The chemical problem at this site was how to cover a patch of aromatic and other greasy side chains while also satisfying the polar groups on the loops around it. The target was a bacterial enzyme of the catechol 2,3-dioxygenase-like lactoylglutathione lyase family, and the binder was a nanobody. All structures and outcomes here came from computational prediction, and none was measured.

Target sequence: MPLDHIVTFLLTQNPDAATRFYRDMLGFTFVRDDGFALVFDLHGTPLRIGKVPSHTPAQNTVLGWEVSDMKAVVAELSAKGVAFERYPNMGQDEQGICTFPTGDKVAWFKDPDGNVLSLSQHAAV

Starting nanobody: QVQLVETGGGSVQAGDSLTLSCAASERISTFLMMGWYRQVPGKEREPVAALIIRTGKTNYADSVEGRFTISRDNAKNTMYLRMSSLKPEDTAVYYCAAVRPSDTVNYYFYWGQGTQVTVSS

Predicted structure:
């Protein structure tokens, strides 16, 4: 299949806030505004954030990252002002980290448009 | 409302075996996974064993691998943890848990009330 490289897509109704979040808070490289979208480089994977007049975000995770040290990443992002989401009966610790019976860890946060993002750390098998 | 009830905890000697049961108020087939956690006072609850319901795949924490076995009886809506070669370090409150999809972020956790396991030297 000649599907060579993945491109990721989100929507924003506030391009300036989205730029501050992905560039300054998360530390990704802003590539350009091409008139239709903000383009970021996510360590070799493009992210296109389409500019729209209004956006109703999905309630599910729409973009996520694997991390090797969940506690450290959550602490760093929290120190930068990221508020990790809390859900009823999720079994989350004080940092907002959910540990599954398999040992896999997940934490959730939102961008300025309410797009739900996640971090995952897979348990060693 | 999903309810999970643990039974089978107690006090045993090092080297003994003990089997915990977790009875569910709903069919086990409705969950994505079930598992056991344990907690020592003053520490975070830690995962011990997991069962992925659709595939039957199991996972274990390194500290219990080869000594503990998770299993289920679908007809009884019950999950089990068979613990063998018990050590004093296995002393904890054991909780069963079940995980189901949520209509929001992804997952609901349901927890039992816990059962004490105490292993003496």
């Amino acid at each position: 299949m000649p599907l060579d490289h993945i491109v990721t897509f989100l929507l924003t109704q506030n391009p300036d806030a989205a730029t501050r979040f992905y560039r300054d808070m998360l530390g990704f490289t802003f590539v350009r505004d091409d008139g239709f979208a903000l383009v970021f480089d996510l360590h070799g994977t493009p992210l296109r954030i389409g500019k729209v007049p209004s956006h109703t975000p999905a309630q599910n995770t729409v973009l996520g990252w694997e991390v090797s040290d969940m506690k450290a990443v959550v602490a760093e992002l929290s120190a930068k002002g990221v508020a990790f989401e809390r859900y009823p009966n999720m079994g989350q610790d004080e940092q907002g980290i959910c540990t599954f019976p398999t040992g896999d860890k997940v934490a959730w946060f939102k961008d300025p448009d309410g797009n739900v993002l996640s971090l995952s750390q897979h348990a060693a098998v | 409302q999903v309810q999970l009830v643990e039974t089978g905890g107690g006090s045993v000697q090092a080297g003994d075996s003990l089997t915990l049961s977790c009875a569910a108020s709903e069919r086990i087939s409705t969950f994505l996974m079930m598992g056991w956690y344990r907690q020592v006072p003053g520490k975070e609850r830690e995962p011990v064993a997991a069962l992925i319901i659709r595939t039957g795949k199991t996972n274990y924490a390194d500290s219990v691998e080869g000594r503990f076995t998770i299993s289920r009886d679908n007809a009884k809506n019950t999950m089990y943890l068979r613990m063998s070669s018990l050590k004093p370090e296995d002393t904890a409150v054991y909780y069963c848990a079940a995980v189901r999809p949520s209509d929001t972020v992804n997952y609901y956790f349901y927890w039992g009330q816990g059962t004490q396991v105490t292993v003496s030297s």

Numbering runs sequentially along each chain, without an antibody scheme, and every change was made in the binder. In the starting model, binder M33, Y37, P47, A50 and V99 gathered around the target's T99 to T102 stretch. From CDR3, Y107 and F109 leaned on target F100, while V105 reached target Y87 and W108.

The first mutant combined M33R, Y107F and F109G, and its predicted affinity was far lower than the start's. All three original side chains had touched target F100, with F109 also covering target M90 and C98. No reliable pose emerged. Adding a charge beside that greasy patch while deleting a ring was plausibly too much, though the changes could not be judged separately.

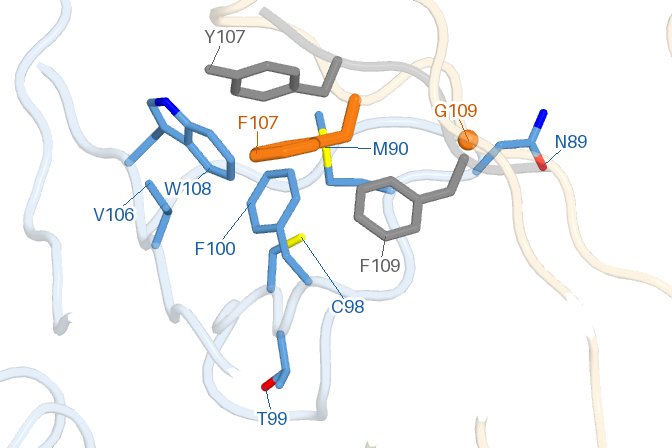
F109G and Y107F laid onto the earlier pose near target M90, C98 and F100, with old side chains gray, new ones orange and target residues blue. Each close-up shows one of several predicted models, with close polar atoms joined by dashes; the discussion ignores those that don't recur across predictions.

V105P came out as a predicted gain. Proline kept valine's contacts with target Y87 and W108 and added target M90. Nearby, binder D103 formed a backbone hydrogen bond with target N60, and T104 hydrogen-bonded to target Q59. The costs were binder E44's salt bridge to target K71 and F109's backbone bond to target N89. Proline restricts the backbone, so it may have held CDR3 in a shape that suited this edge. This became the best design so far.

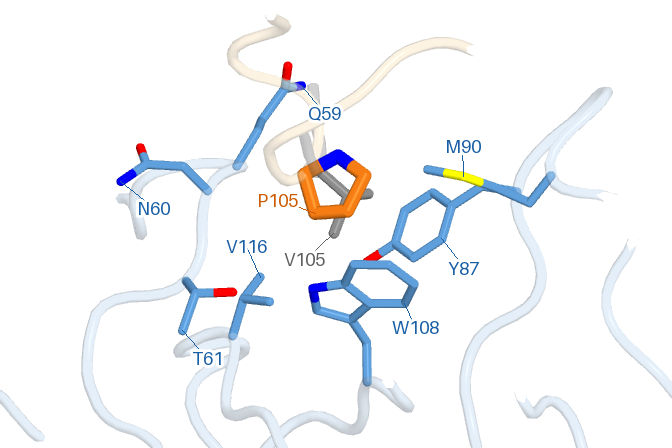
V105P among target Q59, N60, Y87, M90 and W108.

Introducing F109I was expected to leave binding intact. Isoleucine still covered target M90 and F100 but missed target C98, while the E44 salt bridge returned. An aromatic ring was apparently not essential here, but with nothing gained overall, F109 stayed.

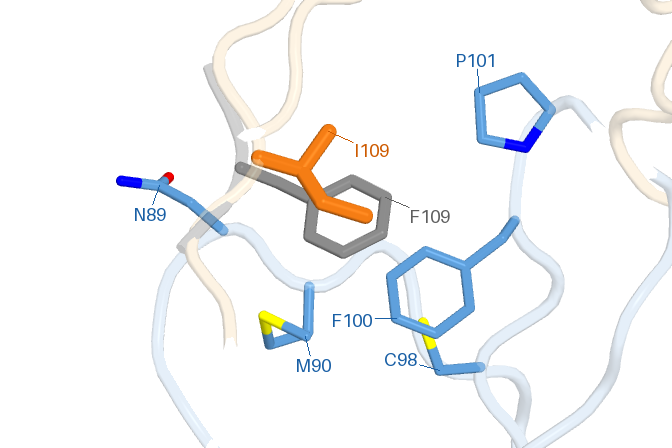
F109I beside target M90, C98 and F100.

With Y107I, modelled binding was essentially unaffected. Tyrosine had rested on target F100, and isoleucine touched target M90 and W108 as well. A branched hydrocarbon seemed an adequate substitute, but its wider reach brought no advantage, and it was not kept.

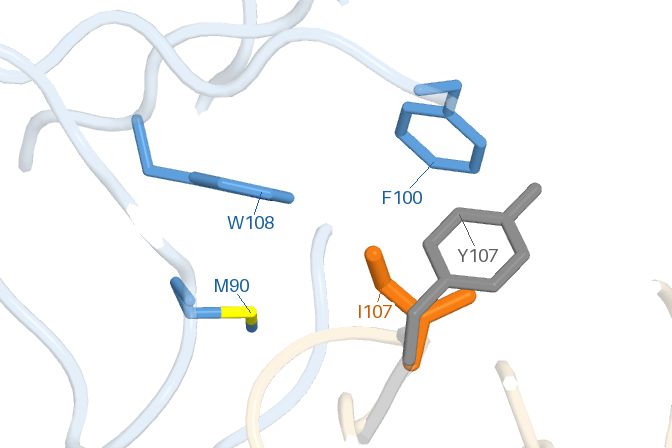
Y107I with target M90, F100 and W108.

Together, A50R, Y107D and F109L severely hindered predicted binding. CDR2's small A50 had sat against target P101 and T102, and both aromatics against target F100. The mutant had no dependable pose to inspect. A bulky cation in the first spot or a carboxylate in the second could each have caused trouble.

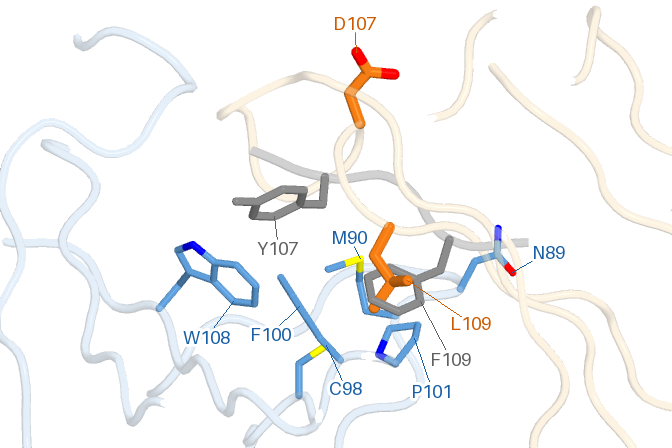
F109L and Y107D near target M90, F100 and W108.

Y107M rendered the binder weaker in the prediction. Methionine still touched target F100, but hydrogen bonds were lost from binder D103 to target N60, N106 to target T61, and W111 to target N89. Regaining the E44 salt bridge and F109's backbone bond did not compensate. Since isoleucine had been tolerated, greasiness alone seemed insufficient; perhaps a flexible chain supported the loop less well.

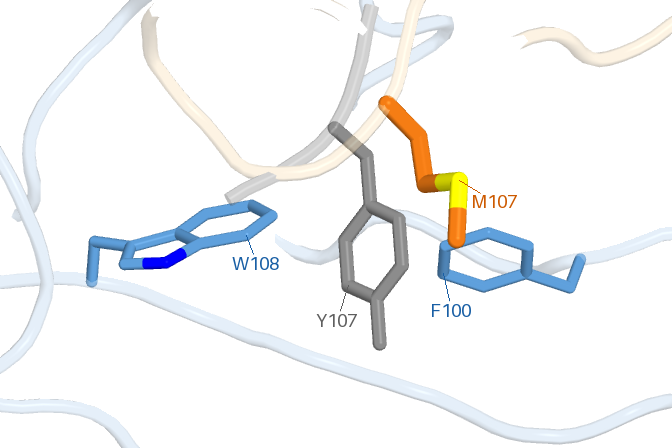
Y107M next to target F100 and W108.

For the mutant carrying I52F, D103P and F109M, computed affinity was similar to that of the best design so far. F52 settled onto target T102, which isoleucine had only grazed. P103, lacking an amide hydrogen, lost the backbone bond to target N60, and M109 kept only target M90 of its former partners. Gains and losses may have cancelled, and none of the three changes was retained.

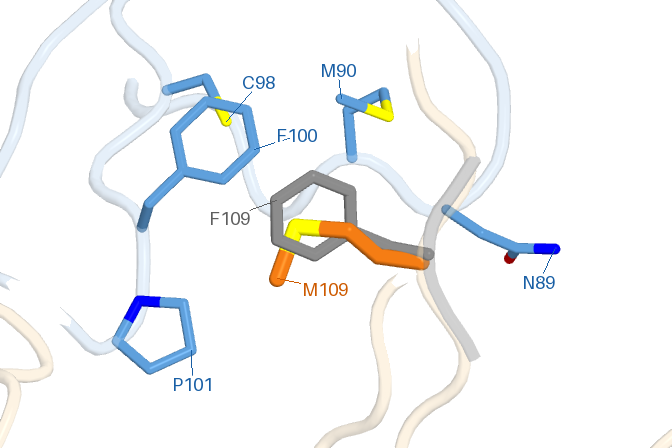
F109M near target M90, C98 and F100.

G35E, D103K and P105K together produced a large predicted loss. Binder G35 had lain just within reach of target P101, D103 had bonded to target N60, and P105 had nestled against target Y87, M90 and W108. The model could not place this mutant convincingly. Long charged chains at 35 and 105 seemed poor matches for those nonpolar neighbours, although neither was tested alone.

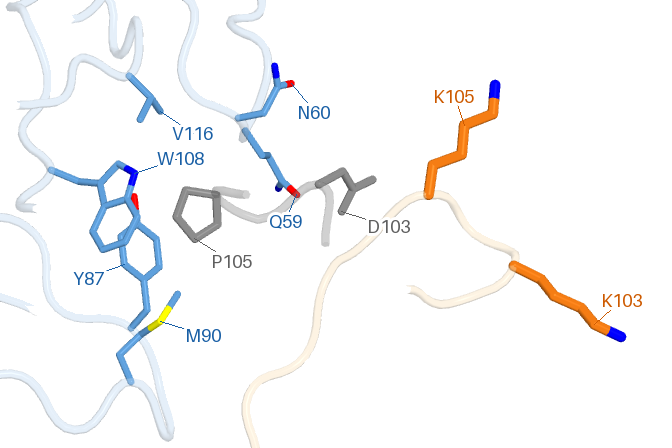
P105K and D103K laid onto the earlier pose near target N60, Y87 and W108.

Introducing T104S, N106D and F109S was expected to lower binding sharply. The original residues had engaged target Q59 and Y87, target T61, and the greasy patch around target F100, respectively. Again no trustworthy pose was found. Serine is too small and polar to replace phenylalanine's packing, which made it a suspect without establishing blame.

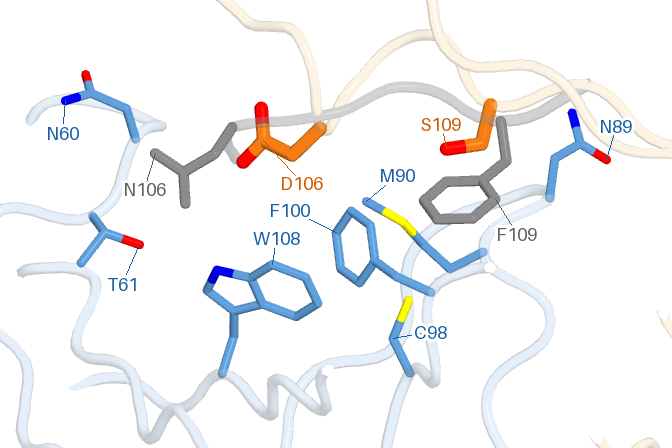
N106D and F109S laid onto the earlier pose near target T61, M90 and F100.

D103H left modelled binding about where it was. Histidine made the same backbone hydrogen bond to target N60 that aspartate had. Because that bond uses main-chain atoms, the side chain probably mattered little in this swap. D103 stayed.

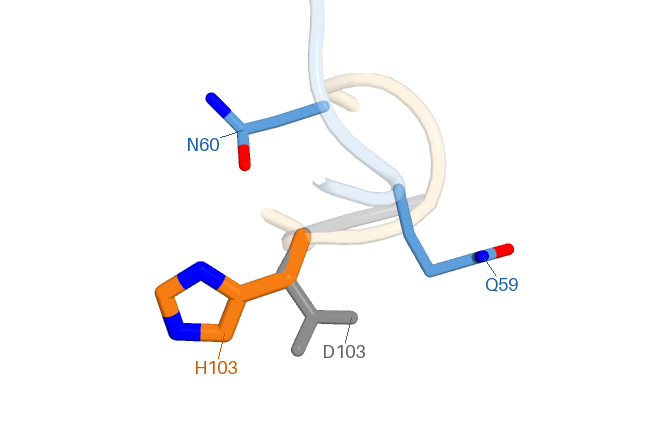
D103H alongside target Q59 and N60.

For this binder, P105L hindered predicted binding. Leucine retained target Y87 but lost target M90 and W108, and the neighbouring hydrogen bonds to target Q59 and N60 disappeared. The E44 salt bridge and F109's backbone bond came back, much as in the starting design. This largely undid proline's effects, suggesting that compact shape and backbone restraint mattered more than hydrophobic bulk.

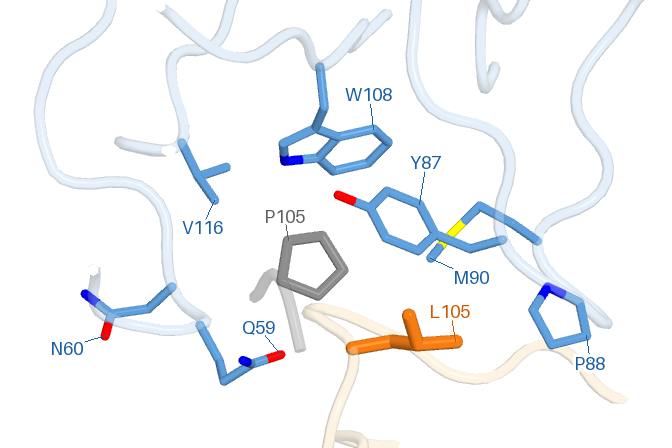
P105L among target N60, Y87, M90 and W108.

A50Q, P105M and F109L made the binder far less potent in the model. They replaced the alanine against target P101 and T102, the proline against target Y87, M90 and W108, and the ring against target F100. With no credible pose, the cause remained open. Both mutants containing F109L had also enlarged position 50, so leucine itself could not be condemned.

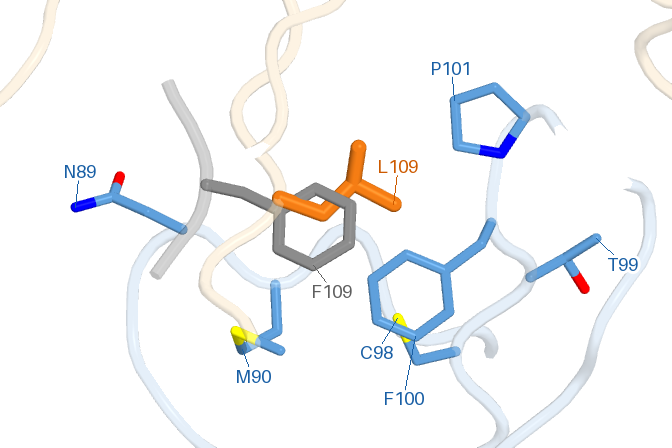
F109L beside target M90, C98 and F100.

With D103P, N106D and F109R, predicted affinity was lower. P103 gave up the bond to target N60, while D106 added hydrogen bonds to target W108 and the target T61 backbone. R109 left target C98 but bonded to the backbone of target M90 and T99. Meanwhile binder Y37 came off target F100, and V99 off target P101. The new polar contacts apparently did not repay the losses, whichever change caused them.

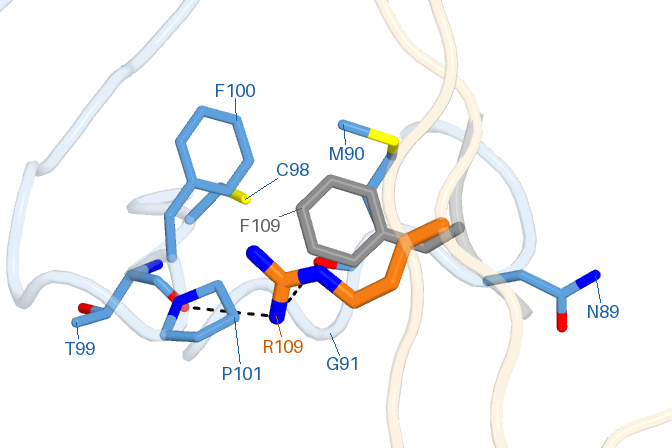
F109R among target M90, T99 and F100.

The combination of N59E, P105Y and N106A registered as a predicted loss. Binder position 59 only brushed target T102 before and after. Y105 lay against target N60 and Y87, leaving target M90 and W108, and alanine could not keep the hydrogen bond to target T61. D103's backbone bond also vanished. The pattern resembled P105L, though removing N106's amide may have contributed.

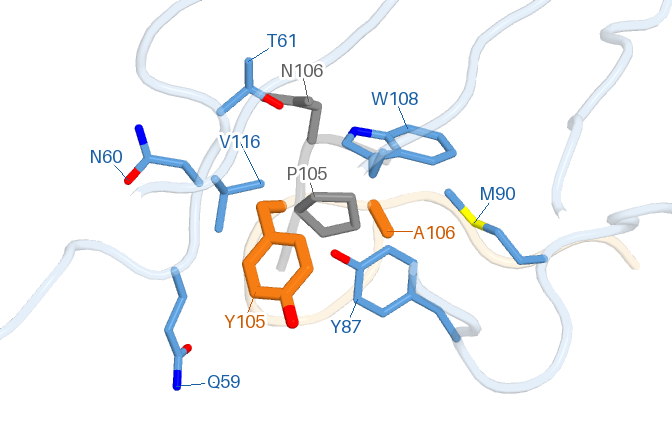
P105Y and N106A near target N60, T61, Y87 and W108.

Introducing I52M was expected to reduce binding. Isoleucine had skimmed target T102, and methionine made no consistent contact. Farther away, binder T104 lost its packing on target Q59 and Y87, and Y108 its hydrogen bond to target N89. The local contacts did not explain why a CDR2 change would disturb CDR3.

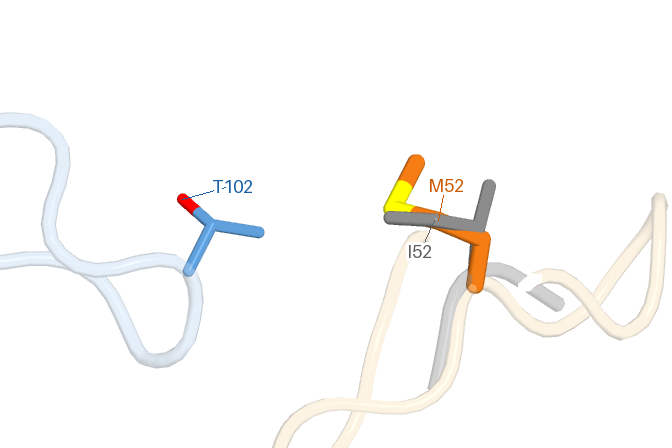
I52M near target T102.

When binder P101A, T104E and Y108Q were combined, modelled binding was enhanced. Position 101 had no stable target contact either way. E104 still lay against target Q59 but lost threonine's hydrogen bond to it and its contact with target Y87, and Q108 dropped the bond to target N89. The E44 salt bridge reappeared, but it had also done so in weaker mutants. The contacts therefore did not account for the gain, and no single change could take credit. All three went forward into the new best design so far.

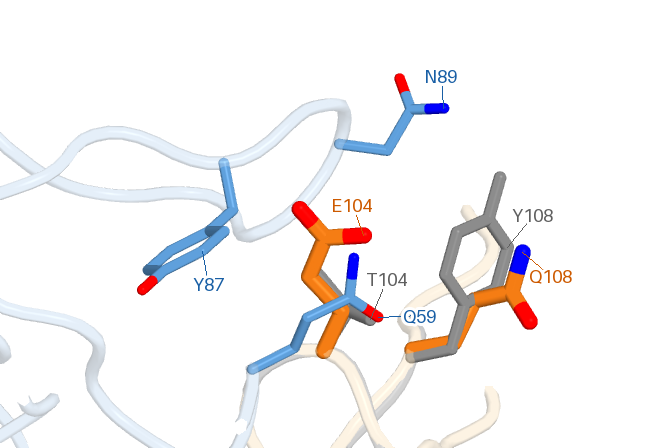
T104E and Y108Q near target Q59, Y87 and N89.

On that background, A50Y, D103E and P105Q greatly hindered predicted binding. Y50 still touched target P101 and T102, but binder M33 lost target F100. E103 lacked the backbone bond to target N60, and Q105 held only target Y87. Binder N106 also lost a hydrogen bond to target W108 that the parent design had acquired. Crowding at 50 and loosening at 105 were both plausible causes.

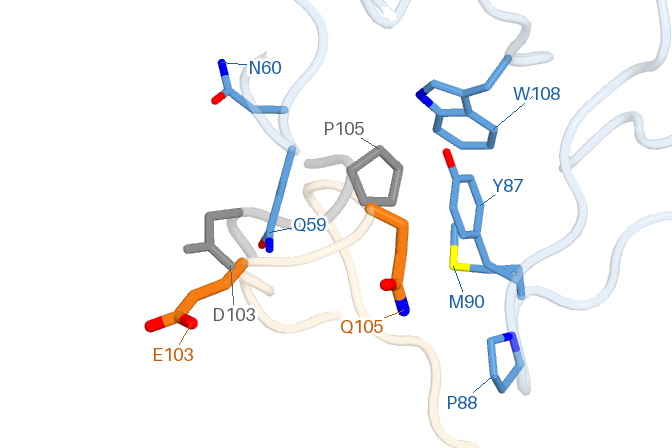
P105Q and D103E near target N60, Y87, M90 and W108.

N106D alone rendered the binder more potent in the prediction. Asparagine had hydrogen-bonded to target T61 and W108. Aspartate kept both, added a bond to the target T61 backbone and packed against that residue. A carboxylate accepts hydrogen bonds through both oxygens, which probably suited the hydroxyl, backbone amide and indole donors here. The two earlier mutants containing N106D had likely been dragged down by their other changes. This one was kept.

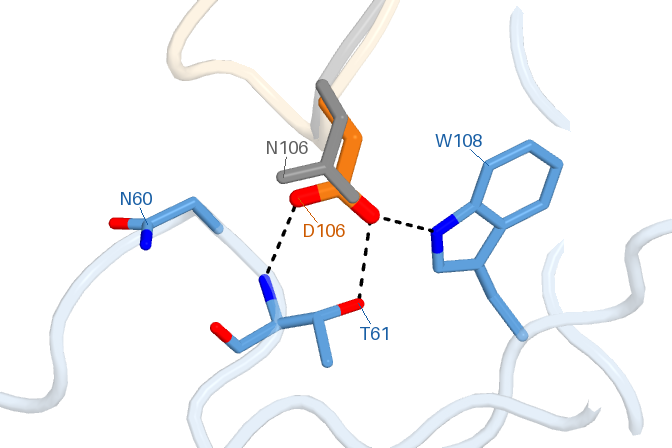
N106D with target N60, T61 and W108.

That mutant was the best design overall, predicted to bind far better than the start and with a confidently modelled interface. It carried P101A, T104E, V105P, N106D and Y108Q, all in CDR3.

Final sequence: QVQLVETGGGSVQAGDSLTLSCAASERISTFLMMGWYRQVPGKEREPVAALIIRTGKTNYADSVEGRFTISRDNAKNTMYLRMSSLKPEDTAVYYCAAVRASDEPDYQFYWGQGTQVTVSS

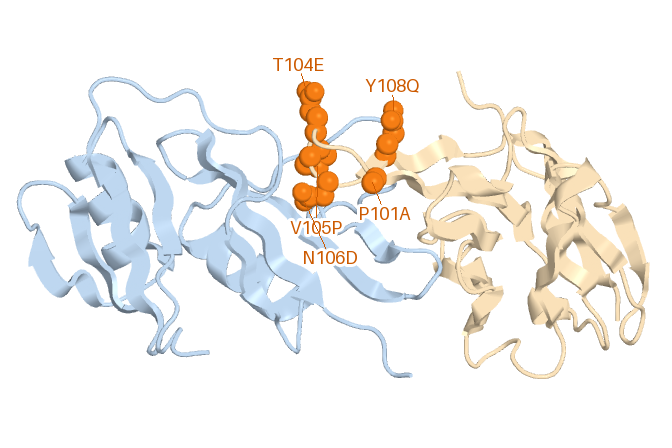
The whole final complex, with the target pale blue, the binder pale orange and side chains that differ from the start as orange spheres.

Overall, the predictions favored a nonpolar cover over target M90, F100 and P101, with well-placed hydrogen bonds at its rim. Binder M33, Y37, P47 and A50 held the target's T99 to T102 stretch, with Y37 also bonding to the target T99 backbone. Positions 107 and 109 suited aromatic residues, though isoleucine served at either one. The clearest preferences, each isolated by a single change, were proline at 105 against target Y87, M90 and W108, and aspartate at 106 facing target T61 and W108. Position 103 contributed through its backbone and accepted histidine.

The predictions argued against leucine at 105 and methionine at 52 or 107. They also disfavored enlarging A50, other long side chains at 105, and tiny or charged residues over target F100, although that evidence came only from combined changes. The E44 salt bridge was not worth chasing, since it came and went without tracking predicted affinity.